# Design review: an antibody Fv against an SRPBCC family protein

A methionine stands out at this site on an SRPBCC family protein, its flexible, nonpolar side chain lying on strands that also carry aromatic, polar and acidic residues. Nearby, a helix presents lysine and arginine.

Target sequence: MRKYIILAVMTLSCLTNSFAQSQQETLRLFLPSEYNWKLGSDQESGKNRMMELIPKNETLNNWSIIVTTVSMKGVKNMKLDPIMNAIFEKTKSRTPQSKLRIIERKDSGTNPWIIFKIEPGLNVKNPESQLYYIFQGNQNLYNNFVAVKKDMLGPLLVEKWTKAFKASKLVYK

Starting Fv: VH: QVQLVQSGAEVKKPGASVKVSCKAFGYTSLFDEIHWVRQAPGQGLEWVGWILEFYDIWRYAQKFQGRVTMTRDTSISTAYMELSRLRSDDTAVYYCARAEFRGHRYFDSWGQGTMVTVSS VL: DIQMTQSPSSVSASVGDRVTIACQASQYIGNNLNWYQQRPGKAPQLLIYAGSKLHSGVPSRFSGSGSGTDFTLTINSLQPEDFATYYCQQYYNNPYTFGGGTKLEIK

Predicted complex (target, then binder):
């Protein structure tokens, strides 16, 4: 198995394996249960941790849908637009016809967030469409996204996953 | 396709450090993995570790923990592997290899290799 | 760590022969196995991925089979360019270990 970070999500709950030395923050995601998620990878280096979740009957080299979560420990008070723009510019370097669309955002308060999608355009070999949820926690910055091997996200998928991402909760252990 | 070009051969003494570069040409992805694999003379292939370009995530094989550092400079599409406190059994050809993060997890692009010789 | 055992360590064969190389994992790895060919002085080149899928441009005389712990690379009707060393590699879990290699020599 490759060294990737995954948070396993079951139909009843999201569970992290983080054990804080004191009040360590994690972001608990409540993902749509119809996919029967399993942890495919869990990678941690420096202050960054990356997890990947895939349907239980799929593999990291052959999946229909994948969730990636990245936590950046100690990153606070970040402006979210530069992060979104960096992701988009890198995507365009690979897939120049890619389009970025902001779905929803909250810029105020202590926990700002942004939800946006990136779709590759037509006639791309091996297309991948992504819906991002970047969330500023109290201790950490979180960059979460769901990807499918299609040239667009359907409106029902966007609606469902937007609601799921917004239901996420900070957990302290 | 992606072409990987590595820095030239190095001769080092025991206790020194070596830093090998791997420059990517052609299309690159935000999520591509750069892996490092070594091969001692007459021996098999040994995985050293990897680094993910965008998120600065890395993982090293246990035997290299504390001696290897993998870094990147995305502005020039270059990855680096630095190995410190060299020993004679670190003499090997060091390859960089690229795997697409979300594609099939195999190394379909390899650098030409960098011979590192550690001798007194 | 997952240990990958290749057999045989070397084999002598003639052009036109059929050769089978085995690779066994110390634990279940599903189909997370690649095969590489390495010619002397050159970097390895991908032959087979996901246990059985041919990489683009690889001749159909190469085939891979197996799943779980036992895998086989088969070369039908050997050609002169096939004399090289072959490695299996698992990518199920870190570290992504290689087999010890099988050197295929001309008889």

Residues prefixed H: or L: belong to the binder's heavy or light chain, while unprefixed ones, such as that methionine, M50, belong to the target. Numbering is sequential along each chain rather than by an antibody scheme. Every structure and binding outcome here comes from computation, not experiment. Each candidate is made from, and compared with, the best design so far, called the template.

## 1. H:R102->Y

Predicted affinity is lower with H:R102->Y, which trades a positive charge in CDR-H3 for an aromatic ring. Neither the starting Fv nor this candidate can be placed reliably on the target, so contacts offer no explanation.

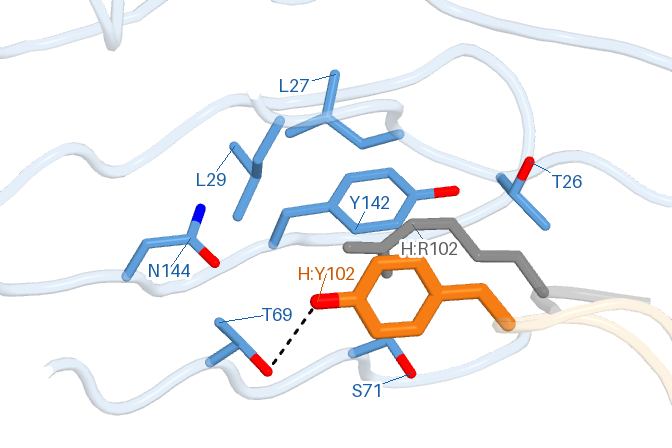
H:R102->Y near L27, L29 and Y142, with the old binder laid onto the new pose; close-ups show the old side chain in gray, the new one in orange and target residues in blue. Here and below, any dashes link polar atoms that lie close in one sampled model; the text goes by what most predictions agree on, which may be fewer bonds.

## 2. H:Y55->F/H:F101->Y/L:N93->I

The combination H:Y55->F/H:F101->Y/L:N93->I is predicted to be harmful. It removes a hydroxyl from CDR-H2, adds one to CDR-H3 and makes CDR-L3 more hydrophobic. The binding mode stays uncertain.

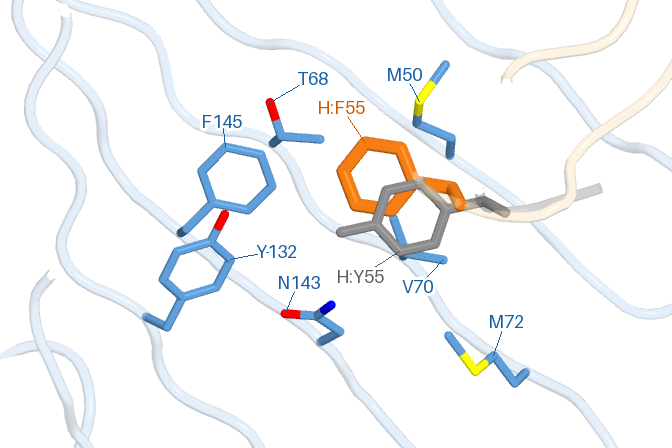
H:Y55->F with M50, V70, M72 and F145.

## 3. H:R102->I

H:R102->I is predicted to diminish binding, again without a dependable pose. Both isoleucine and tyrosine fall short of arginine, which suggests that its charge or hydrogen bonding is useful here.

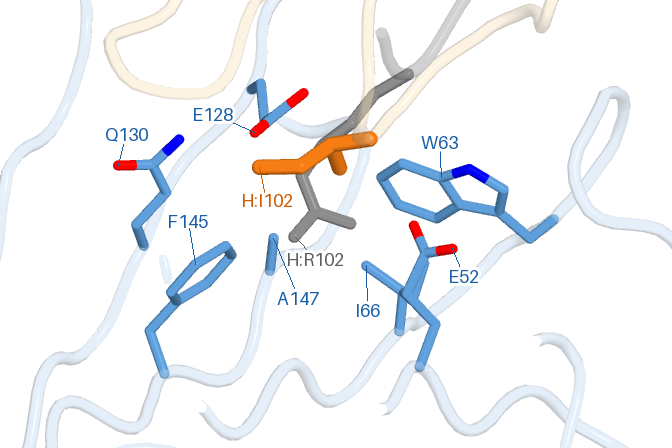
H:R102->I with E52, W63 and I66.

## 4. H:I57->P

With H:I57->P, predicted binding is weaker. Proline restricts the backbone and removes an amide hydrogen, which may distort CDR-H2, though there is no settled complex to confirm this.

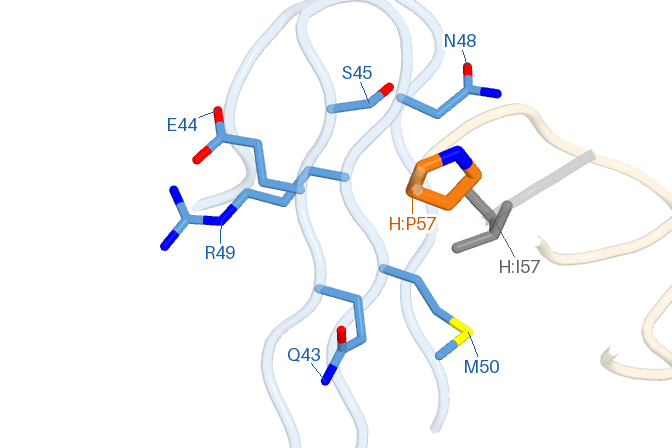
H:I57->P with Q43, N48, R49 and M50.

## 5. H:L30->W/H:R105->K/L:Y91->R

Predicted affinity is about the same with H:L30->W/H:R105->K/L:Y91->R. This candidate does take up a defined position: H:W30 in CDR-H1 rests against the helix at A86, I87 and K90, and H:K105 in CDR-H3 lies against N61 with a backbone hydrogen bond. L:R91 makes no lasting contact. These contacts bring no clear advantage, and the starting Fv remains the template.

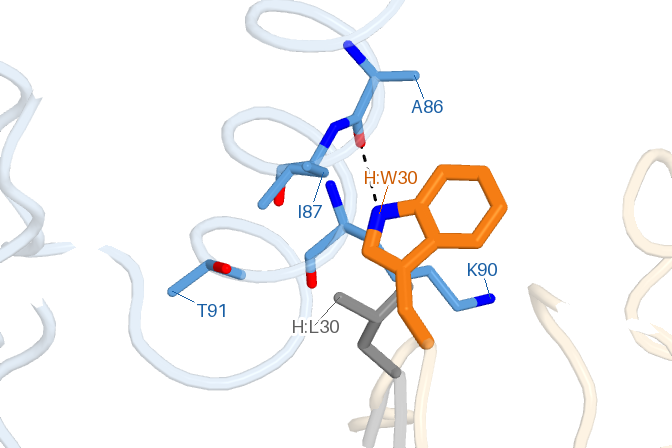
H:L30->W with A86, I87, K90 and T91.

## 6. H:R59->M

The replacement H:R59->M is predicted to be harmful. Methionine keeps a long side chain in CDR-H2 but gives up arginine's charge and hydrogen-bond donors. With both poses uncertain, no lost partner can be identified.

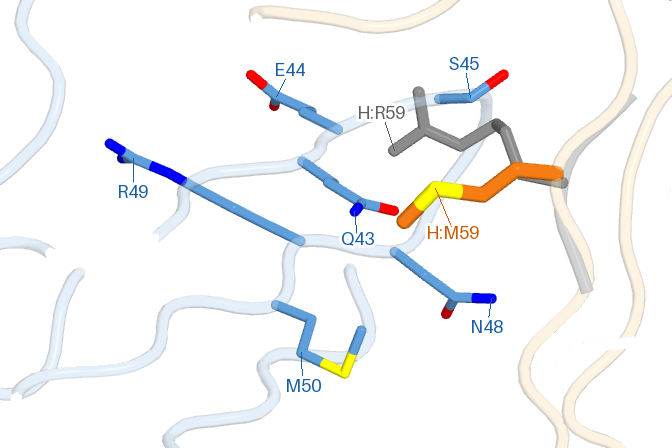
H:R59->M near Q43, E44 and S45, with the old binder laid onto the new pose.

## 7. H:E100->K/H:R102->N/H:R105->G

Predicted binding is weaker after H:E100->K/H:R102->N/H:R105->G. Reversing one charge and removing two others reshapes the electrostatics of CDR-H3, but the pose remains unresolved and no single replacement can be blamed.

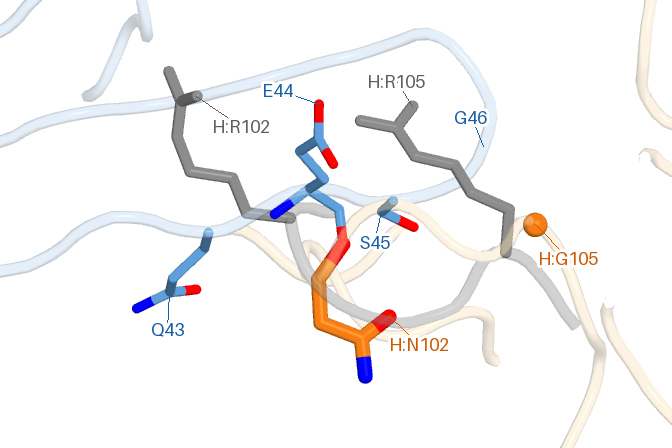
H:R102->N/H:R105->G near Q43, E44, S45 and G46, with the old binder laid onto the new pose.

## 8. H:Y55->W/L:N93->S/L:Y96->F

Predicted affinity is far higher with H:Y55->W/L:N93->S/L:Y96->F, and all three replacements enter the template. The Fv now has a defined pose, in which H:W55 nestles against M50, V70, M72, I87, N143 and F145 and makes a backbone hydrogen bond to N48. A broad indole ring suits this mostly nonpolar pocket between strands and helix.

Neither L:S93 nor L:F96 touches the target consistently. Tryptophan is therefore a plausible contributor, although this candidate cannot separate the three effects.

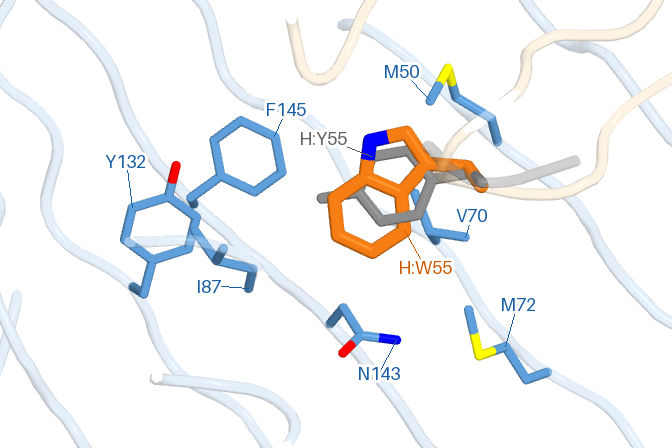
H:Y55->W with M50, V70, M72, I87 and F145.

## 9. H:D56->G

H:D56->G is predicted to diminish binding sharply. Aspartate and glycine both merely graze S45 and N48, so local contacts do not explain the drop. Elsewhere, H:F31 leaves M50 and F145, and H:E53 loses its salt bridge to K90. New contacts from H:Y27 and H:E100 to R94, and from H:R102 to E128, do not compensate. Aspartate may help hold CDR-H2 in a shape that seats the surrounding residues.

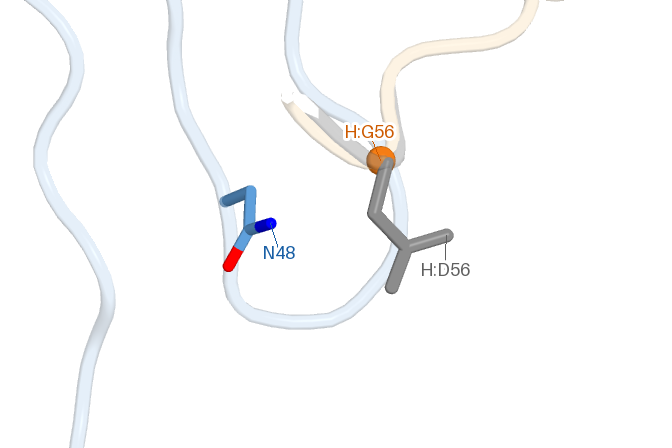
H:D56->G beside N48.

## 10. H:T28->R/H:W55->T/H:R102->F

With H:T28->R/H:W55->T/H:R102->F, predicted binding is much weaker. In the template, H:T28 makes a backbone hydrogen bond to S93 and H:W55 fills the pocket, while H:R102 pairs with E52, lies against I66 and hydrogen-bonds to T68. The candidate has no reliable pose. Shrinking the pocket residue and removing the charge facing E52 could each contribute.

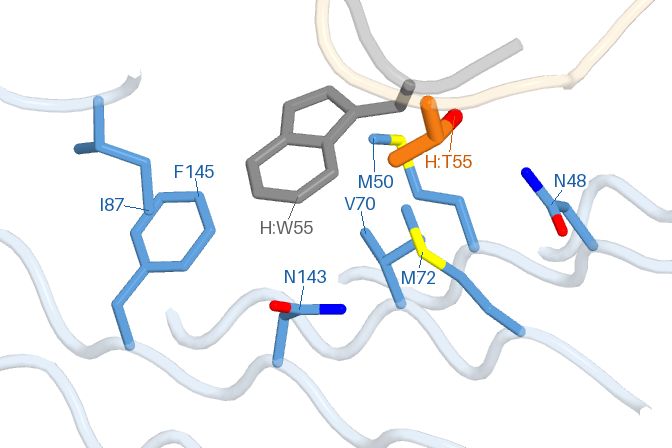
H:W55->T near V70, M72, I87 and F145, with the candidate laid onto the template's pose.

## 11. H:F101->R

H:F101->R is predicted to boost binding and is carried into the template. Phenylalanine lies against Q43, M50 and E52, whereas arginine stays against E52, forms a salt bridge with it and hydrogen-bonds to S41. This polar, acidic patch appears to prefer a positive hydrogen-bond donor to a nonpolar ring. H:W58 and H:R59 also gain contacts with Q43, while H:W55 loses its contact with M50.

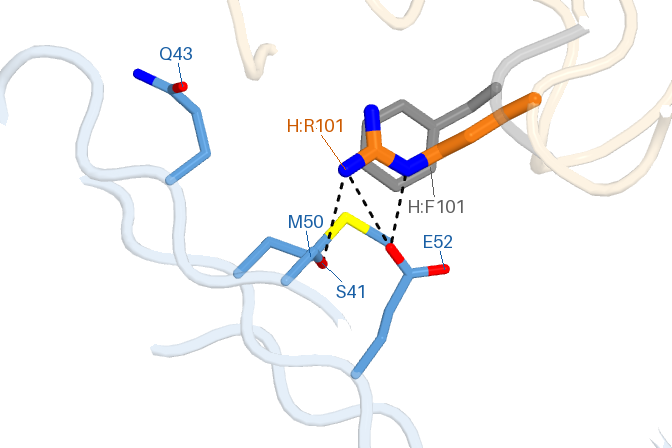
H:F101->R with S41, Q43, M50 and E52.

## 12. H:I57->S

Predicted affinity is far lower with H:I57->S. Isoleucine covers Q43, N48, R49 and M50, and with serine the Fv can no longer be placed with confidence. A small polar side chain probably cannot supply the packing this surface needs.

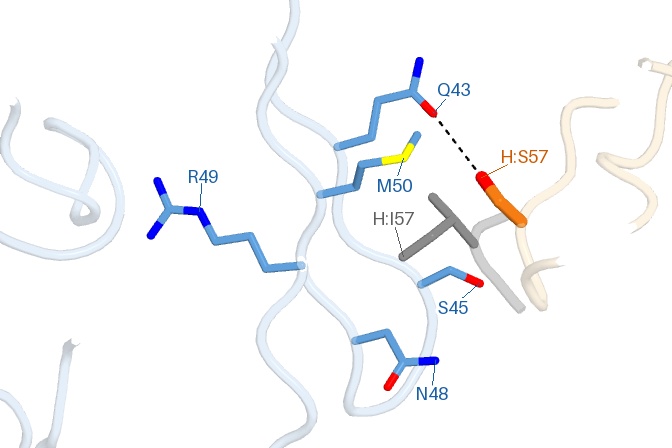
H:I57->S with Q43, N48, R49 and M50.

## 13. H:I57->L

The replacement H:I57->L is predicted to be harmless, with no clear gain, so the template keeps isoleucine. Leucine covers the same residues and also reaches E44 and S45. Set beside serine and proline, it suggests that the position needs aliphatic bulk on an ordinary backbone, with some freedom in branching.

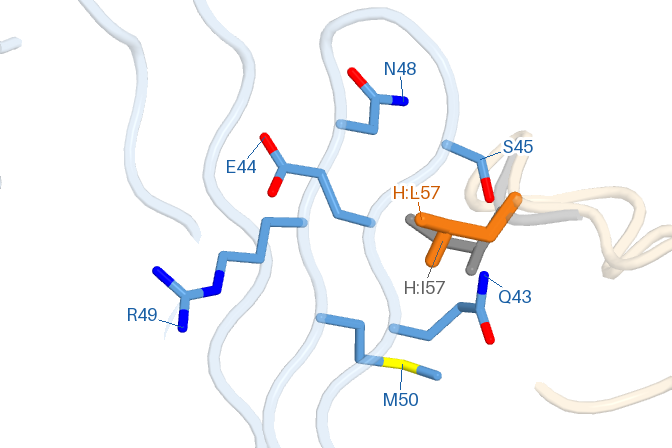
H:I57->L with Q43, E44, S45 and M50.

## 14. H:S29->W/H:W50->L/H:D56->H

Together, H:S29->W/H:W50->L/H:D56->H are predicted to diminish binding. H:W29 keeps serine's contact with R94 and extends to E128, but H:L50 loses a glancing contact with Q43, and H:H56 only brushes S45 and N48 where aspartate makes a backbone hydrogen bond to N48.

The salt bridge from H:D32 to R94 disappears, as do hydrogen bonds from H:W58 and H:R59 to Q43. These losses seem to outweigh new contacts from H:R101 to Q43 and H:H104 to N61, though which replacement causes them is unclear.

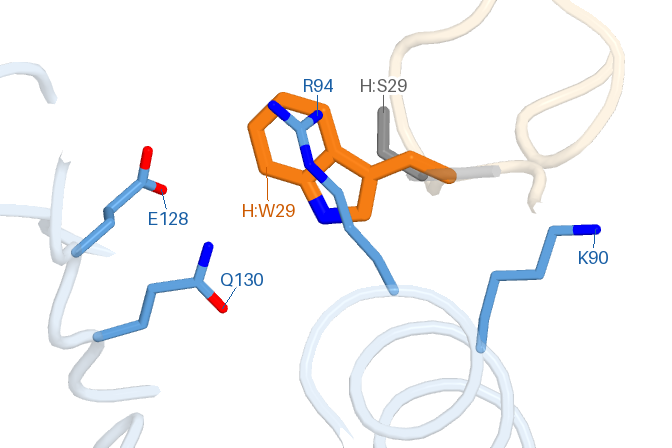
H:S29->W with K90, R94, E128 and Q130.

## 15. H:E53->P/L:G30->K/L:N94->S

Predicted binding is essentially unchanged by H:E53->P/L:G30->K/L:N94->S, and the template stands. Proline gives up the salt bridge from H:E53 to K90, L:K30 newly skims T59, and L:S94, like the asparagine it replaces, has no regular partner. The bridge may be worth little, as is common for exposed ion pairs, or the other replacements may offset its loss.

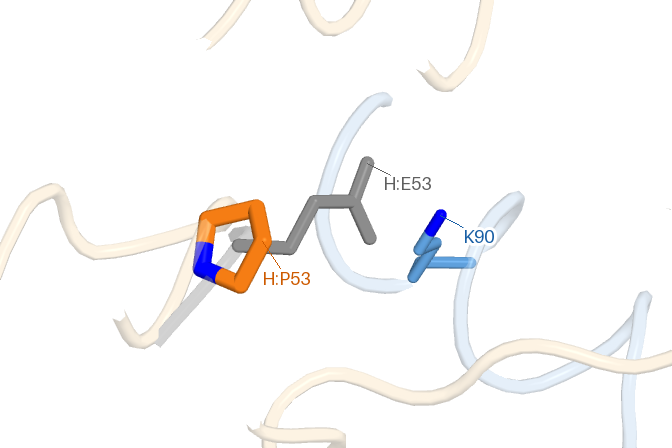
H:E53->P beside K90.

## 16. H:W55->Y

On its own, H:W55->Y is predicted to be harmful. Tyrosine retains the backbone hydrogen bond to N48 and the contact with V70, but no longer packs against M72, I87, N143 or F145. H:E53 also loses its bridge to K90, and H:R59 its packing against Q43. This isolates a benefit of tryptophan, probably from filling the pocket more fully, without showing that it supplies the whole gain of candidate 8.

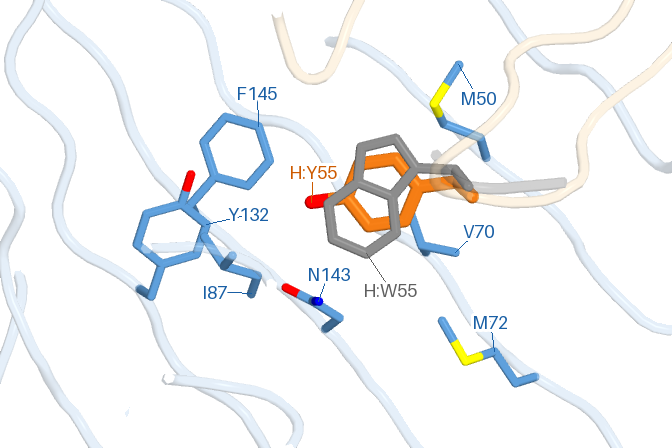
H:W55->Y with V70, M72, I87, N143 and F145.

## 17. L:Y91->N

L:Y91->N leaves predicted affinity about level and is not kept. The CDR-L3 tyrosine only skirts N61, and asparagine makes no consistent contact, so there seems to be little to lose. A new hydrogen bond from H:S29 to R94 brings no evident benefit.

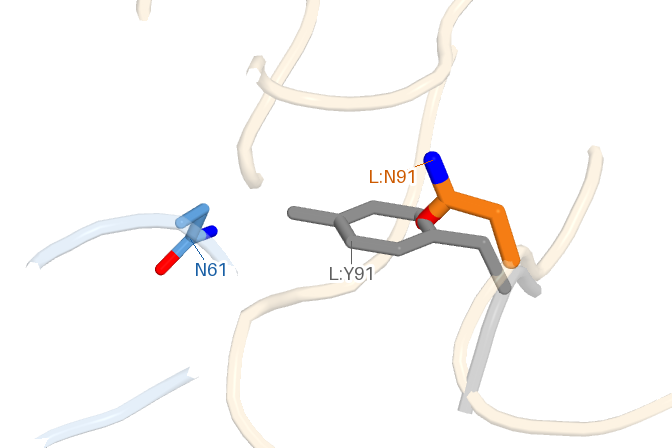
L:Y91->N beside N61.

## The final template and what the target wants

The best design is candidate 11, which carries H:Y55->W/H:F101->R/L:N93->S/L:Y96->F. Its predicted binding is far stronger than that of the starting Fv, and its interface is modelled with confidence.

Final Fv: VH: QVQLVQSGAEVKKPGASVKVSCKAFGYTSLFDEIHWVRQAPGQGLEWVGWILEFWDIWRYAQKFQGRVTMTRDTSISTAYMELSRLRSDDTAVYYCARAERRGHRYFDSWGQGTMVTVSS VL: DIQMTQSPSSVSASVGDRVTIACQASQYIGNNLNWYQQRPGKAPQLLIYAGSKLHSGVPSRFSGSGSGTDFTLTINSLQPEDFATYYCQQYYSNPFTFGGGTKLEIK

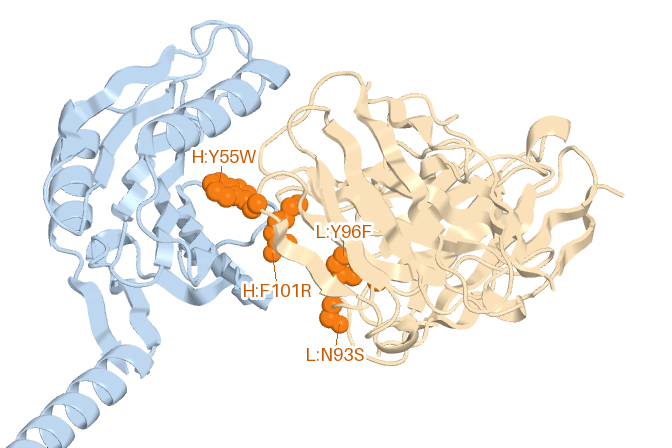
The final complex, with the target in pale blue, the binder in pale orange and side chains that differ from the start as orange spheres.

The predictions favor a heavy-chain interface with a hydrophobic center. Tryptophan suits H:55, against V70, M72, I87, N143 and F145, and isoleucine or leucine suits H:57. In the final model, H:F31 and H:L52 cover M50, while H:L30 and H:F54 meet the helix at I87 and K90, although no candidate tests these four singly.

Around that center, the predictions favor complementary charges and hydrogen bonds. Arginines at H:101 and H:102 pair with E52, H:D32 and H:E100 pair with R94, and H:W58 and H:R59 hydrogen-bond to Q43. Aspartate is preferred at H:56, possibly for loop shape.

The replacements to avoid, by these predictions, are smaller residues at H:55, glycine at H:56, serine or proline at H:57, and hydrophobic substitutes for H:R59 or H:R102. H:E53 and L:Y91 appear to leave more room for variation.